# Nanobody design against a Paraburkholderia Rrf2 family transcriptional regulator

Target, an Rrf2 family transcriptional regulator from Paraburkholderia (possibly one domain of it): MRLTGFTKYGLLVLVYATVHRDELLTVNQISAAFGISRNHLTKIVHTLGRAGYLSTSRGRAGGLRLGRPAVLITVGEVVRTMEQDFDKAERFDTEHSTSATTAACGLRSTFWAATRAYFDVLDRCTLADLASDHGELTHLLIGRSVDHPPMRQSSS

Starting nanobody, numbered sequentially along the chain: QVQLQESGGGLVQAGGSLRLSCAASGTTSRSILAGWYRQAPGKQREWVAGILGESIIEYADFVKGRFTISRDNAKNTVFLQMNSLKPEDTAVYYCNRPFSDLPFTPAPWGKGTQVTVSS

Predicted complex (target, then binder):
Amino acid sequence: MRLTGFTKYGLLVLVYATVHRDELLTVNQISAAFGISRNHLTKIVHTLGRAGYLSTSRGRAGGLRLGRPAVLITVGEVVRTMEQDFDKAERFDTEHSTSATTAACGLRSTFWAATRAYFDVLDRCTLADLASDHGELTHLLIGRSVDHPPMRQSSS
Amino acid sequence: QVQLQESGGGLVQAGGSLRLSCAASGTTSRSILAGWYRQAPGKQREWVAGILGESIIEYADFVKGRFTISRDNAKNTVFLQMNSLKPEDTAVYYCNRPFSDLPFTPAPWGKGTQVTVSS
Repeated sequence: MRLTGFTKYGLLVLVYATVHRDELLTVNQISAAFGISRNHLTKIVHTLGRAGYLSTSRGRAGGLRLGRPAVLITVGEVVRTMEQDFDKAERFDTEHSTSATTAACGLRSTFWAATRAYFDVLDRCTLADLASDHGELTHLLIGRSVDHPPMRQSSS
Repeated sequence: QVQLQESGGGLVQAGGSLRLSCAASGTTSRSILAGWYRQAPGKQREWVAGILGESIIEYADFVKGRFTISRDNAKNTVFLQMNSLKPEDTAVYYCNRPFSDLPFTPAPWGKGTQVTVSS
């Protein structure tokens, strides 16, 4: 399953807002941070605002921040909100497929189970989890890492 | 088709209590995430309370200590107990709950229930 750029940037905007939760953010800041057009970002922000993931205010002192605590925003829900056309693009249309290879019942059932497993993983991941993990990863990426103890290291 | 129905609103005097319910129909799956929001006339919708799983519960500062979110998984229903109500709590209250059994279905909003607190 492949995420659109719209969804990827939506997730990045939310992670950015999570890291900067004590600031009132602007479209200009985020546009500059990710190198995306203001027009494209405005559409992303609008979608996220309607869903309640961002809180936006109008006017010269306007801006945006998270619309609810990061521990209550799952990656799976954001993907569902922003990827509403996934099913349309890869649809097993039962109205067209009536044969036994429309054992499309079997294919649809298998594909649906795979999609459910995909979202089961994403539904366990919150923005708070991402901001916490990526804080340490961010240190690594900018050339300064905090060494962790070896994770599940087994004896040799 | 998943549908949400809020109930339990009404008119109450300041200091009173109401219990809001959000029932889901059209699904057998549980939602692990649920939230309550409110919108007063002329204002933006604002988050009030949320619950994730069995133990992660958060409240907006303006309701902390007065409101309690809970759920009954057997009835697939989310509740908001509102105590010590103030005139400032007057709003339409909405619930929002995602459901994982429709992987591409965005989290639906309910129709809302009016809460009016008289002074």

All structures and effects on binding are computed by a model, not measured.

1. Binder Leu52 to Ile and Pro103 to Val together rank lower than the starting design, which remains the reference (the best design so far). In CDR2, Leu52 only grazes target Val71, Leu72, Thr74 and Thr126. In CDR3, Pro103 rests against target Thr115 and Phe119, and its backbone hydrogen-bonds to target Arg80. The variant cannot be placed reliably on the target. Losing the proline ring may loosen CDR3, but either substitution could be responsible.

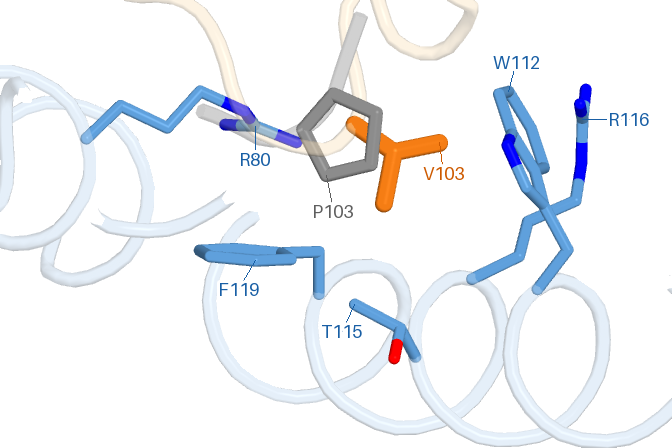
Binder Pro103 to Val, with the old side chain in gray, the new one in orange, and target Arg80, Trp112, Thr115, Arg116 and Phe119 in blue. The close-ups each come from a single predicted structure, whose polar contacts are dashed; some don't hold up in repeat predictions, and the text doesn't count them.

2. Binder Ile56 to Leu is predicted to be deleterious and is dropped. The CDR2 isoleucine lies against Val71 in a target loop, whereas the leucine variant has no dependable binding geometry. The two side chains match in size and are similarly hydrophobic, so shape, perhaps isoleucine's branch near the backbone, seems to matter.

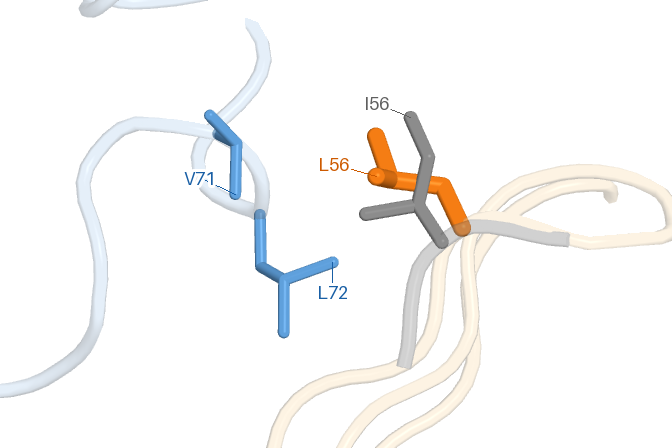
Binder Ile56 to Leu, with target Val71 and Leu72.

3. With Gly50 to Leu and Phe99 to Tyr, the nanobody is less likely to bind, by the model, and the reference stands. Gly50 in CDR2 has only marginal contact with target Leu72, as does Phe99 in CDR3 with target Arg80. The variant's placement is uncertain. The added side chain or the added hydroxyl may be hard to accommodate, but this step does not separate them.

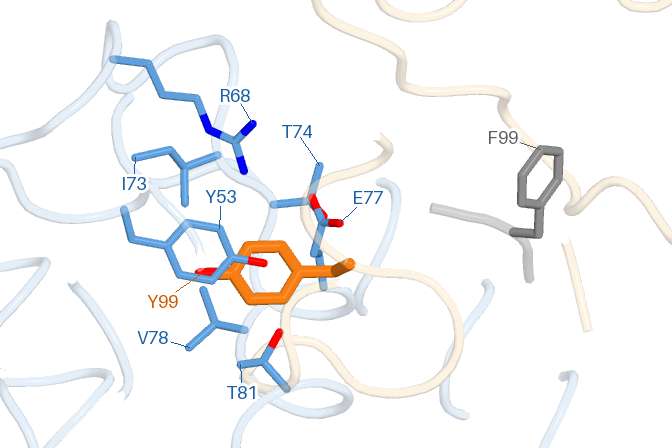
Binder Phe99 to Tyr, overlaid on the reference pose, with target Tyr53, Arg68, Ile73, Thr74, Glu77, Val78 and Thr81.

4. Binder Asp101 to Tyr ranks lower and is not kept. The CDR3 aspartate just brushes Arg116 on a target helix, and with tyrosine the model finds no convincing complex. A negative charge near that arginine may help even without close contact, or the aromatic ring may not suit the loop.

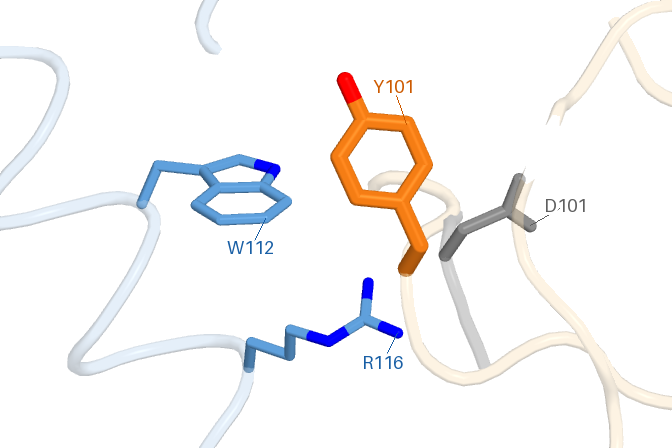
Binder Asp101 to Tyr, with target Trp112 and Arg116.

5. Binder Pro98 to Gln and Thr105 to Gly, both in CDR3, are jointly predicted to be beneficial, and the variant becomes the reference. Where Pro98 scarcely reaches target Glu77, Gln98 lies against both Glu77 and Arg80, a charged helical surface that suits a polar amide. Gly105 keeps threonine's light contact with target Arg80 and also grazes Thr81. The backbone of binder Leu102 gains a hydrogen bond to target Arg80, suggesting that a freer loop settles closer to the helix. Neither substitution can be credited alone.

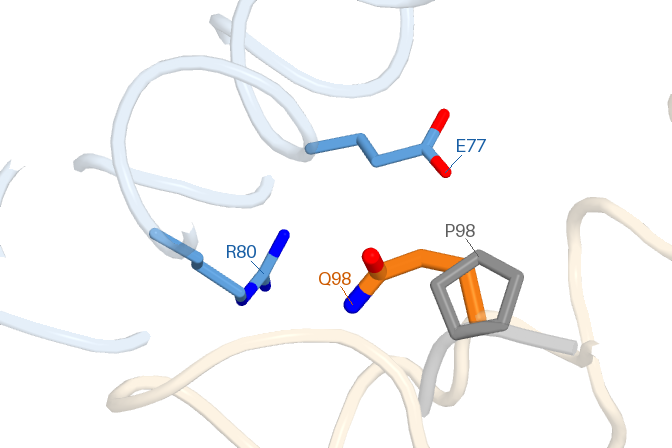
Binder Pro98 to Gln, with target Glu77 and Arg80.

6. Binder Gly50 to Lys ranks far lower than the new reference and is discarded. Glycine sits at the edge of contact with target Leu72, and lysine leaves the complex poorly defined. Together with the leucine in step 3, this suggests that there is little room for a large side chain, whether hydrophobic or charged.

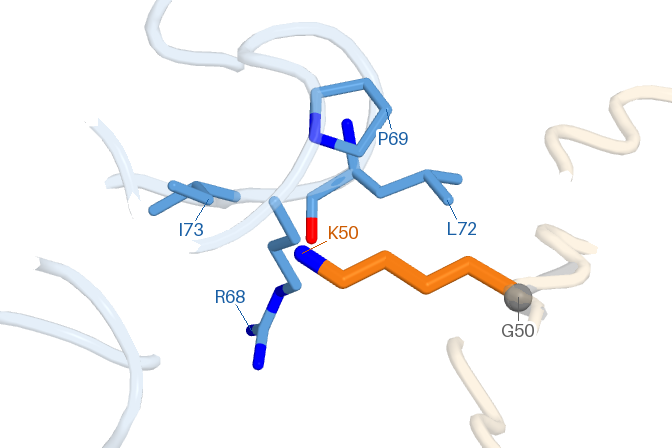
Binder Gly50 to Lys, overlaid on the reference pose, with target Arg68, Pro69, Leu72 and Ile73.

7. Ile56 to Phe makes the nanobody much less likely to bind, by the model, so isoleucine stays. Its packing against target Val71 gives way to an arrangement too uncertain to interpret. As in step 2, hydrophobicity alone appears insufficient, and a flat ring may be a poor match for this small patch.

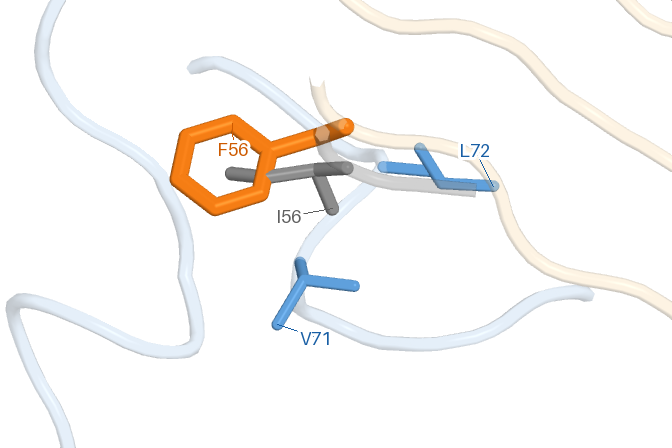
Binder Ile56 to Phe, with target Val71 and Leu72.

8. Binder Leu102 to Asn is predicted to be strongly deleterious and is not carried forward. Leu102 hydrogen-bonds to target Arg80 through its backbone, which asparagine could also do in principle, yet the variant has no reliable placement. The contacts do not explain this, although a small polar side chain might favor a different CDR3 conformation.

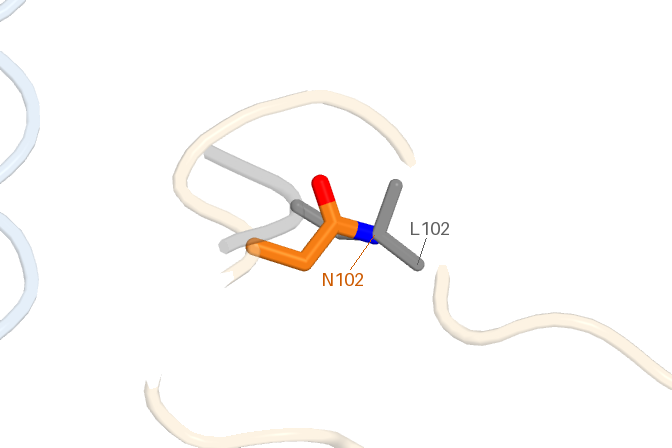
Binder Leu102 to Asn, with no target residue near enough to be drawn.

9. Combining binder Glu58 to Ala with Gln98 to Leu gives a design that ranks far lower, leaving the reference unchanged. Glu58 in CDR2 lies along target Pro69, Val71 and Leu72, while Gln98 meets target Glu77 and Arg80. The model cannot position the variant with confidence. Alanine offers less packing surface, and leucine brings a nonpolar group to charged neighbors, so either or both could account for the drop.

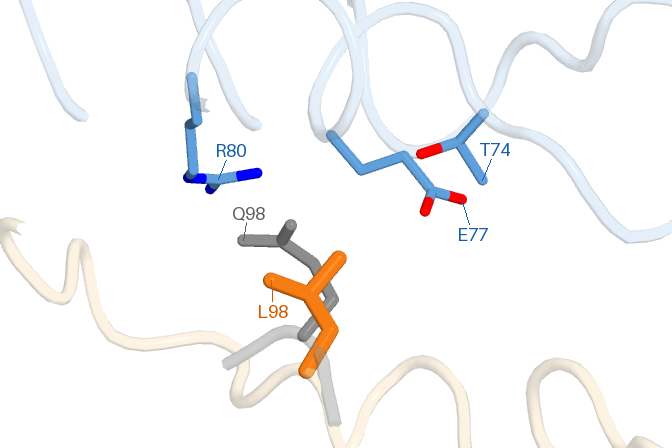
Binder Gln98 to Leu, with target Thr74, Glu77 and Arg80.

10. After Gly105 to Val, the nanobody is less likely to bind, by the model, and glycine is retained. Valine keeps the faint contact with target Arg80 but loses that with Thr81. Like the original threonine, it branches next to the backbone, which may stop CDR3 from lying as close to the helix as glycine allows.

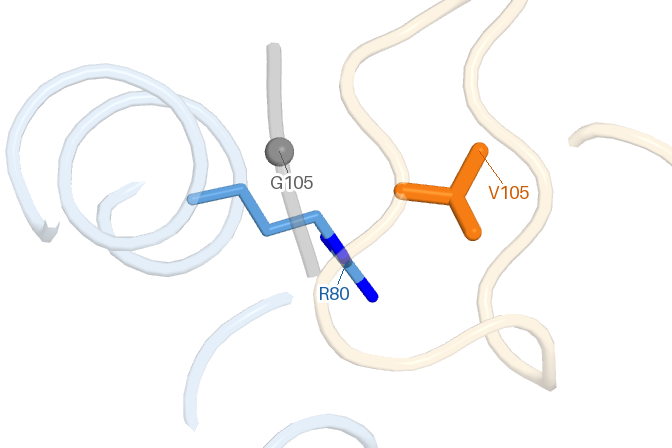
Binder Gly105 to Val, with target Arg80.

11. Binder Gly53 to Arg ranks higher and enters the reference. The CDR2 glycine has no consistent contact with the target, while the arginine comes near target Arg124. Like charges should repel, so this contact does not explain the gain.

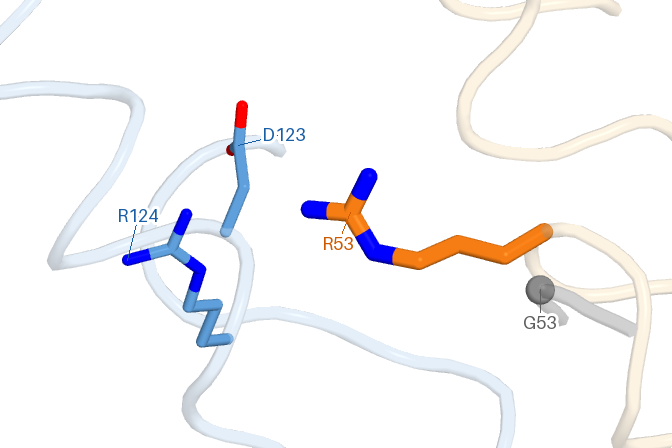
Binder Gly53 to Arg, with target Asp123 and Arg124.

12. With Ser100 to Arg, the nanobody is more likely to bind, by the model, and this becomes the reference. The short CDR3 serine only skims target Arg80, whereas arginine reaches target Asp120 and forms a salt bridge. It also approaches target Arg116 on the same helix, but the favorable pairing apparently outweighs that repulsion.

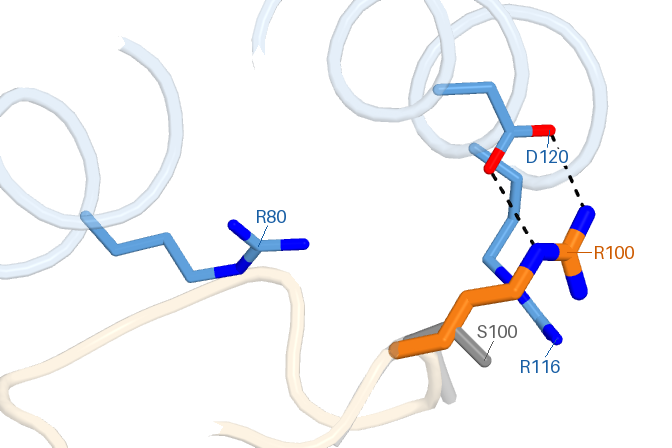
Binder Ser100 to Arg, with target Arg80, Arg116 and Asp120.

13. Binder Leu33 to Arg is predicted to be beneficial and joins the reference. This CDR1 arginine preserves leucine's packing against target Leu72, adds packing against target Arg68 despite their like charges, and forms a salt bridge with target Glu77. In the binder's framework, Tyr37 also gains a hydrogen bond to the backbone of target Gly52. Arginine probably suits this mixed surface because its hydrocarbon stem stands in for leucine while its tip reaches the acid.

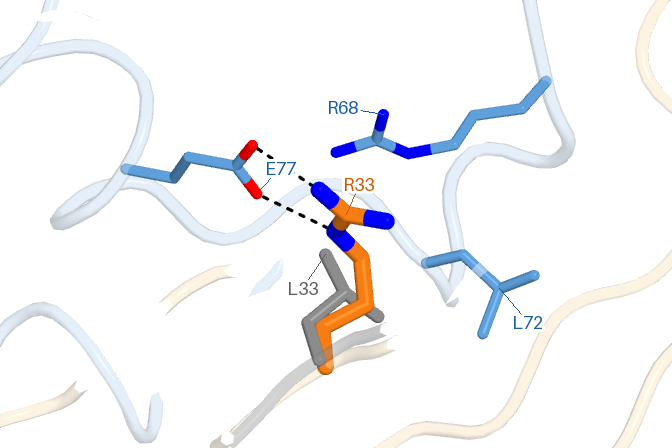
Binder Leu33 to Arg, with target Arg68, Leu72 and Glu77.

14. Binder Ile32 to Phe and Ile56 to Arg together rank lower, and neither is kept. Both positions retain their partners, with Phe32 in CDR1 against target Asp123 and Arg56 against target Val71. Elsewhere, binder Leu52, Phe104 and Pro106 gain packing with target Leu72, Phe119 and Gln84, respectively. However, binder Leu102 loses its backbone hydrogen bond to target Arg80, and binder Pro103 comes away from target Trp112 and Phe119. This shift in CDR3 may cost more than the new contacts return, though it cannot be assigned to one substitution.

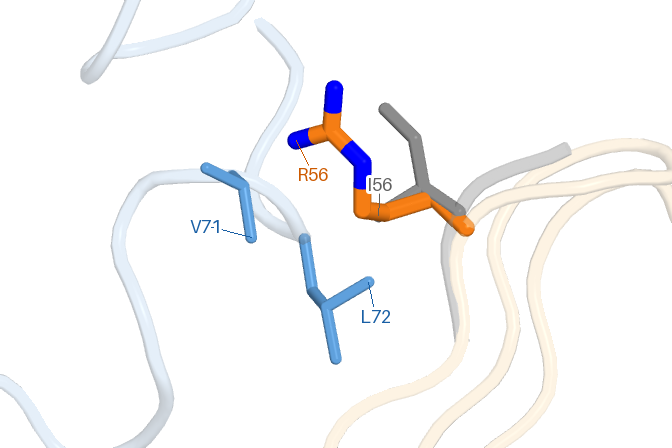
Binder Ile56 to Arg, with target Val71 and Leu72.

15. Binder Ile32 to Thr is predicted to be neutral, and the reference keeps isoleucine. The smaller threonine gives up the packing against target Asp123 and finds no lasting contact in its place. That pairing of a hydrophobic side chain with an acid therefore seems to contribute little.

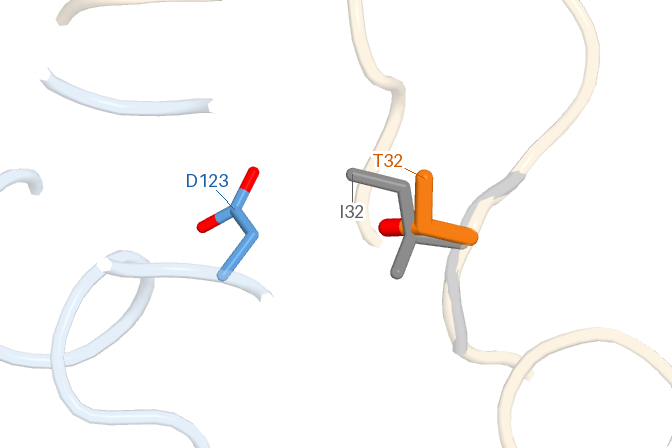
Binder Ile32 to Thr, with target Asp123.

16. Binder Ile51 to Tyr ranks about level with the reference and is not adopted. Either residue at this CDR2 position makes only glancing contact with target Leu72, which may be why the larger ring makes little difference.

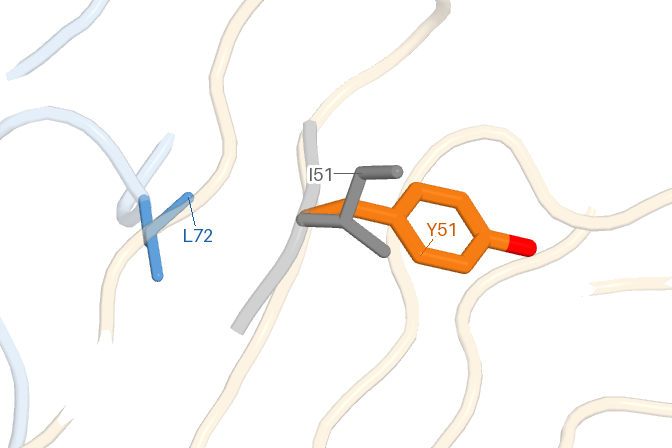
Binder Ile51 to Tyr, with target Leu72.

The best design overall is the reference from step 13, carrying Leu33 to Arg, Gly53 to Arg, Pro98 to Gln, Ser100 to Arg and Thr105 to Gly. It ranks far higher than the start, and its interface is predicted with confidence.

Final nanobody: QVQLQESGGGLVQAGGSLRLSCAASGTTSRSIRAGWYRQAPGKQREWVAGILRESIIEYADFVKGRFTISRDNAKNTVFLQMNSLKPEDTAVYYCNRQFRDLPFGPAPWGKGTQVTVSS

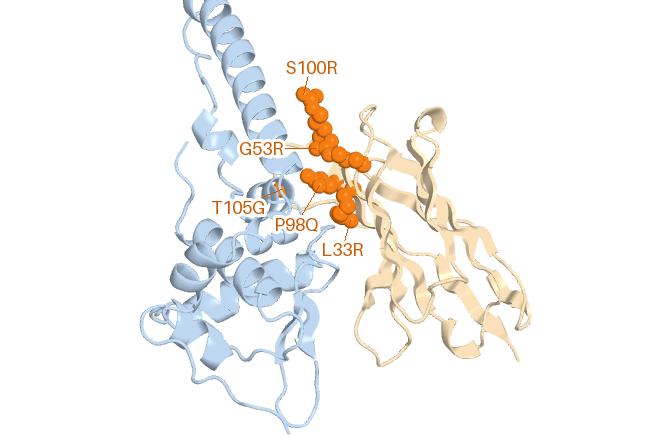
The whole final complex, with the target in pale blue, the binder in pale orange, and side chains that differ from the start as orange spheres.

Against this target, the predictions favor long polar or basic side chains that reach the acids on its helices. Binder Arg33 pairs with target Glu77 and binder Arg100 with target Asp120. In the final model, binder Arg53 hydrogen-bonds to the backbone of target Asp123, a possible reason for its benefit. Binder Gln98 lies against target Glu77 and hydrogen-bonds to target Thr74 and Asp123. Each added arginine is predicted to help despite a target arginine nearby, so a neighboring like charge need not rule out a substitution.

Along the rest of CDR3, the predictions favor close backbone contact and nonpolar packing. Binder Leu102 and Gly105 both hydrogen-bond through their backbones to target Arg80. Binder Pro103 sits against target Trp112 and Phe119, and binder Phe104 against target Phe86 and Asp87. The target loop from Arg68 to Leu72 is covered by binder Ile56 and Glu58 together with the framework aromatics Tyr37 and Trp47, although no step tests those aromatics.

The substitutions to avoid in the binder, by the model, are a large side chain at Gly50, leucine or phenylalanine at Ile56, tyrosine at Asp101, asparagine at Leu102 and valine at Gly105. Glu58, Gln98 and Pro103 also look worth keeping, though the evidence comes from paired substitutions. Binder positions 32 and 51 tolerate threonine and tyrosine, respectively, with no predicted gain.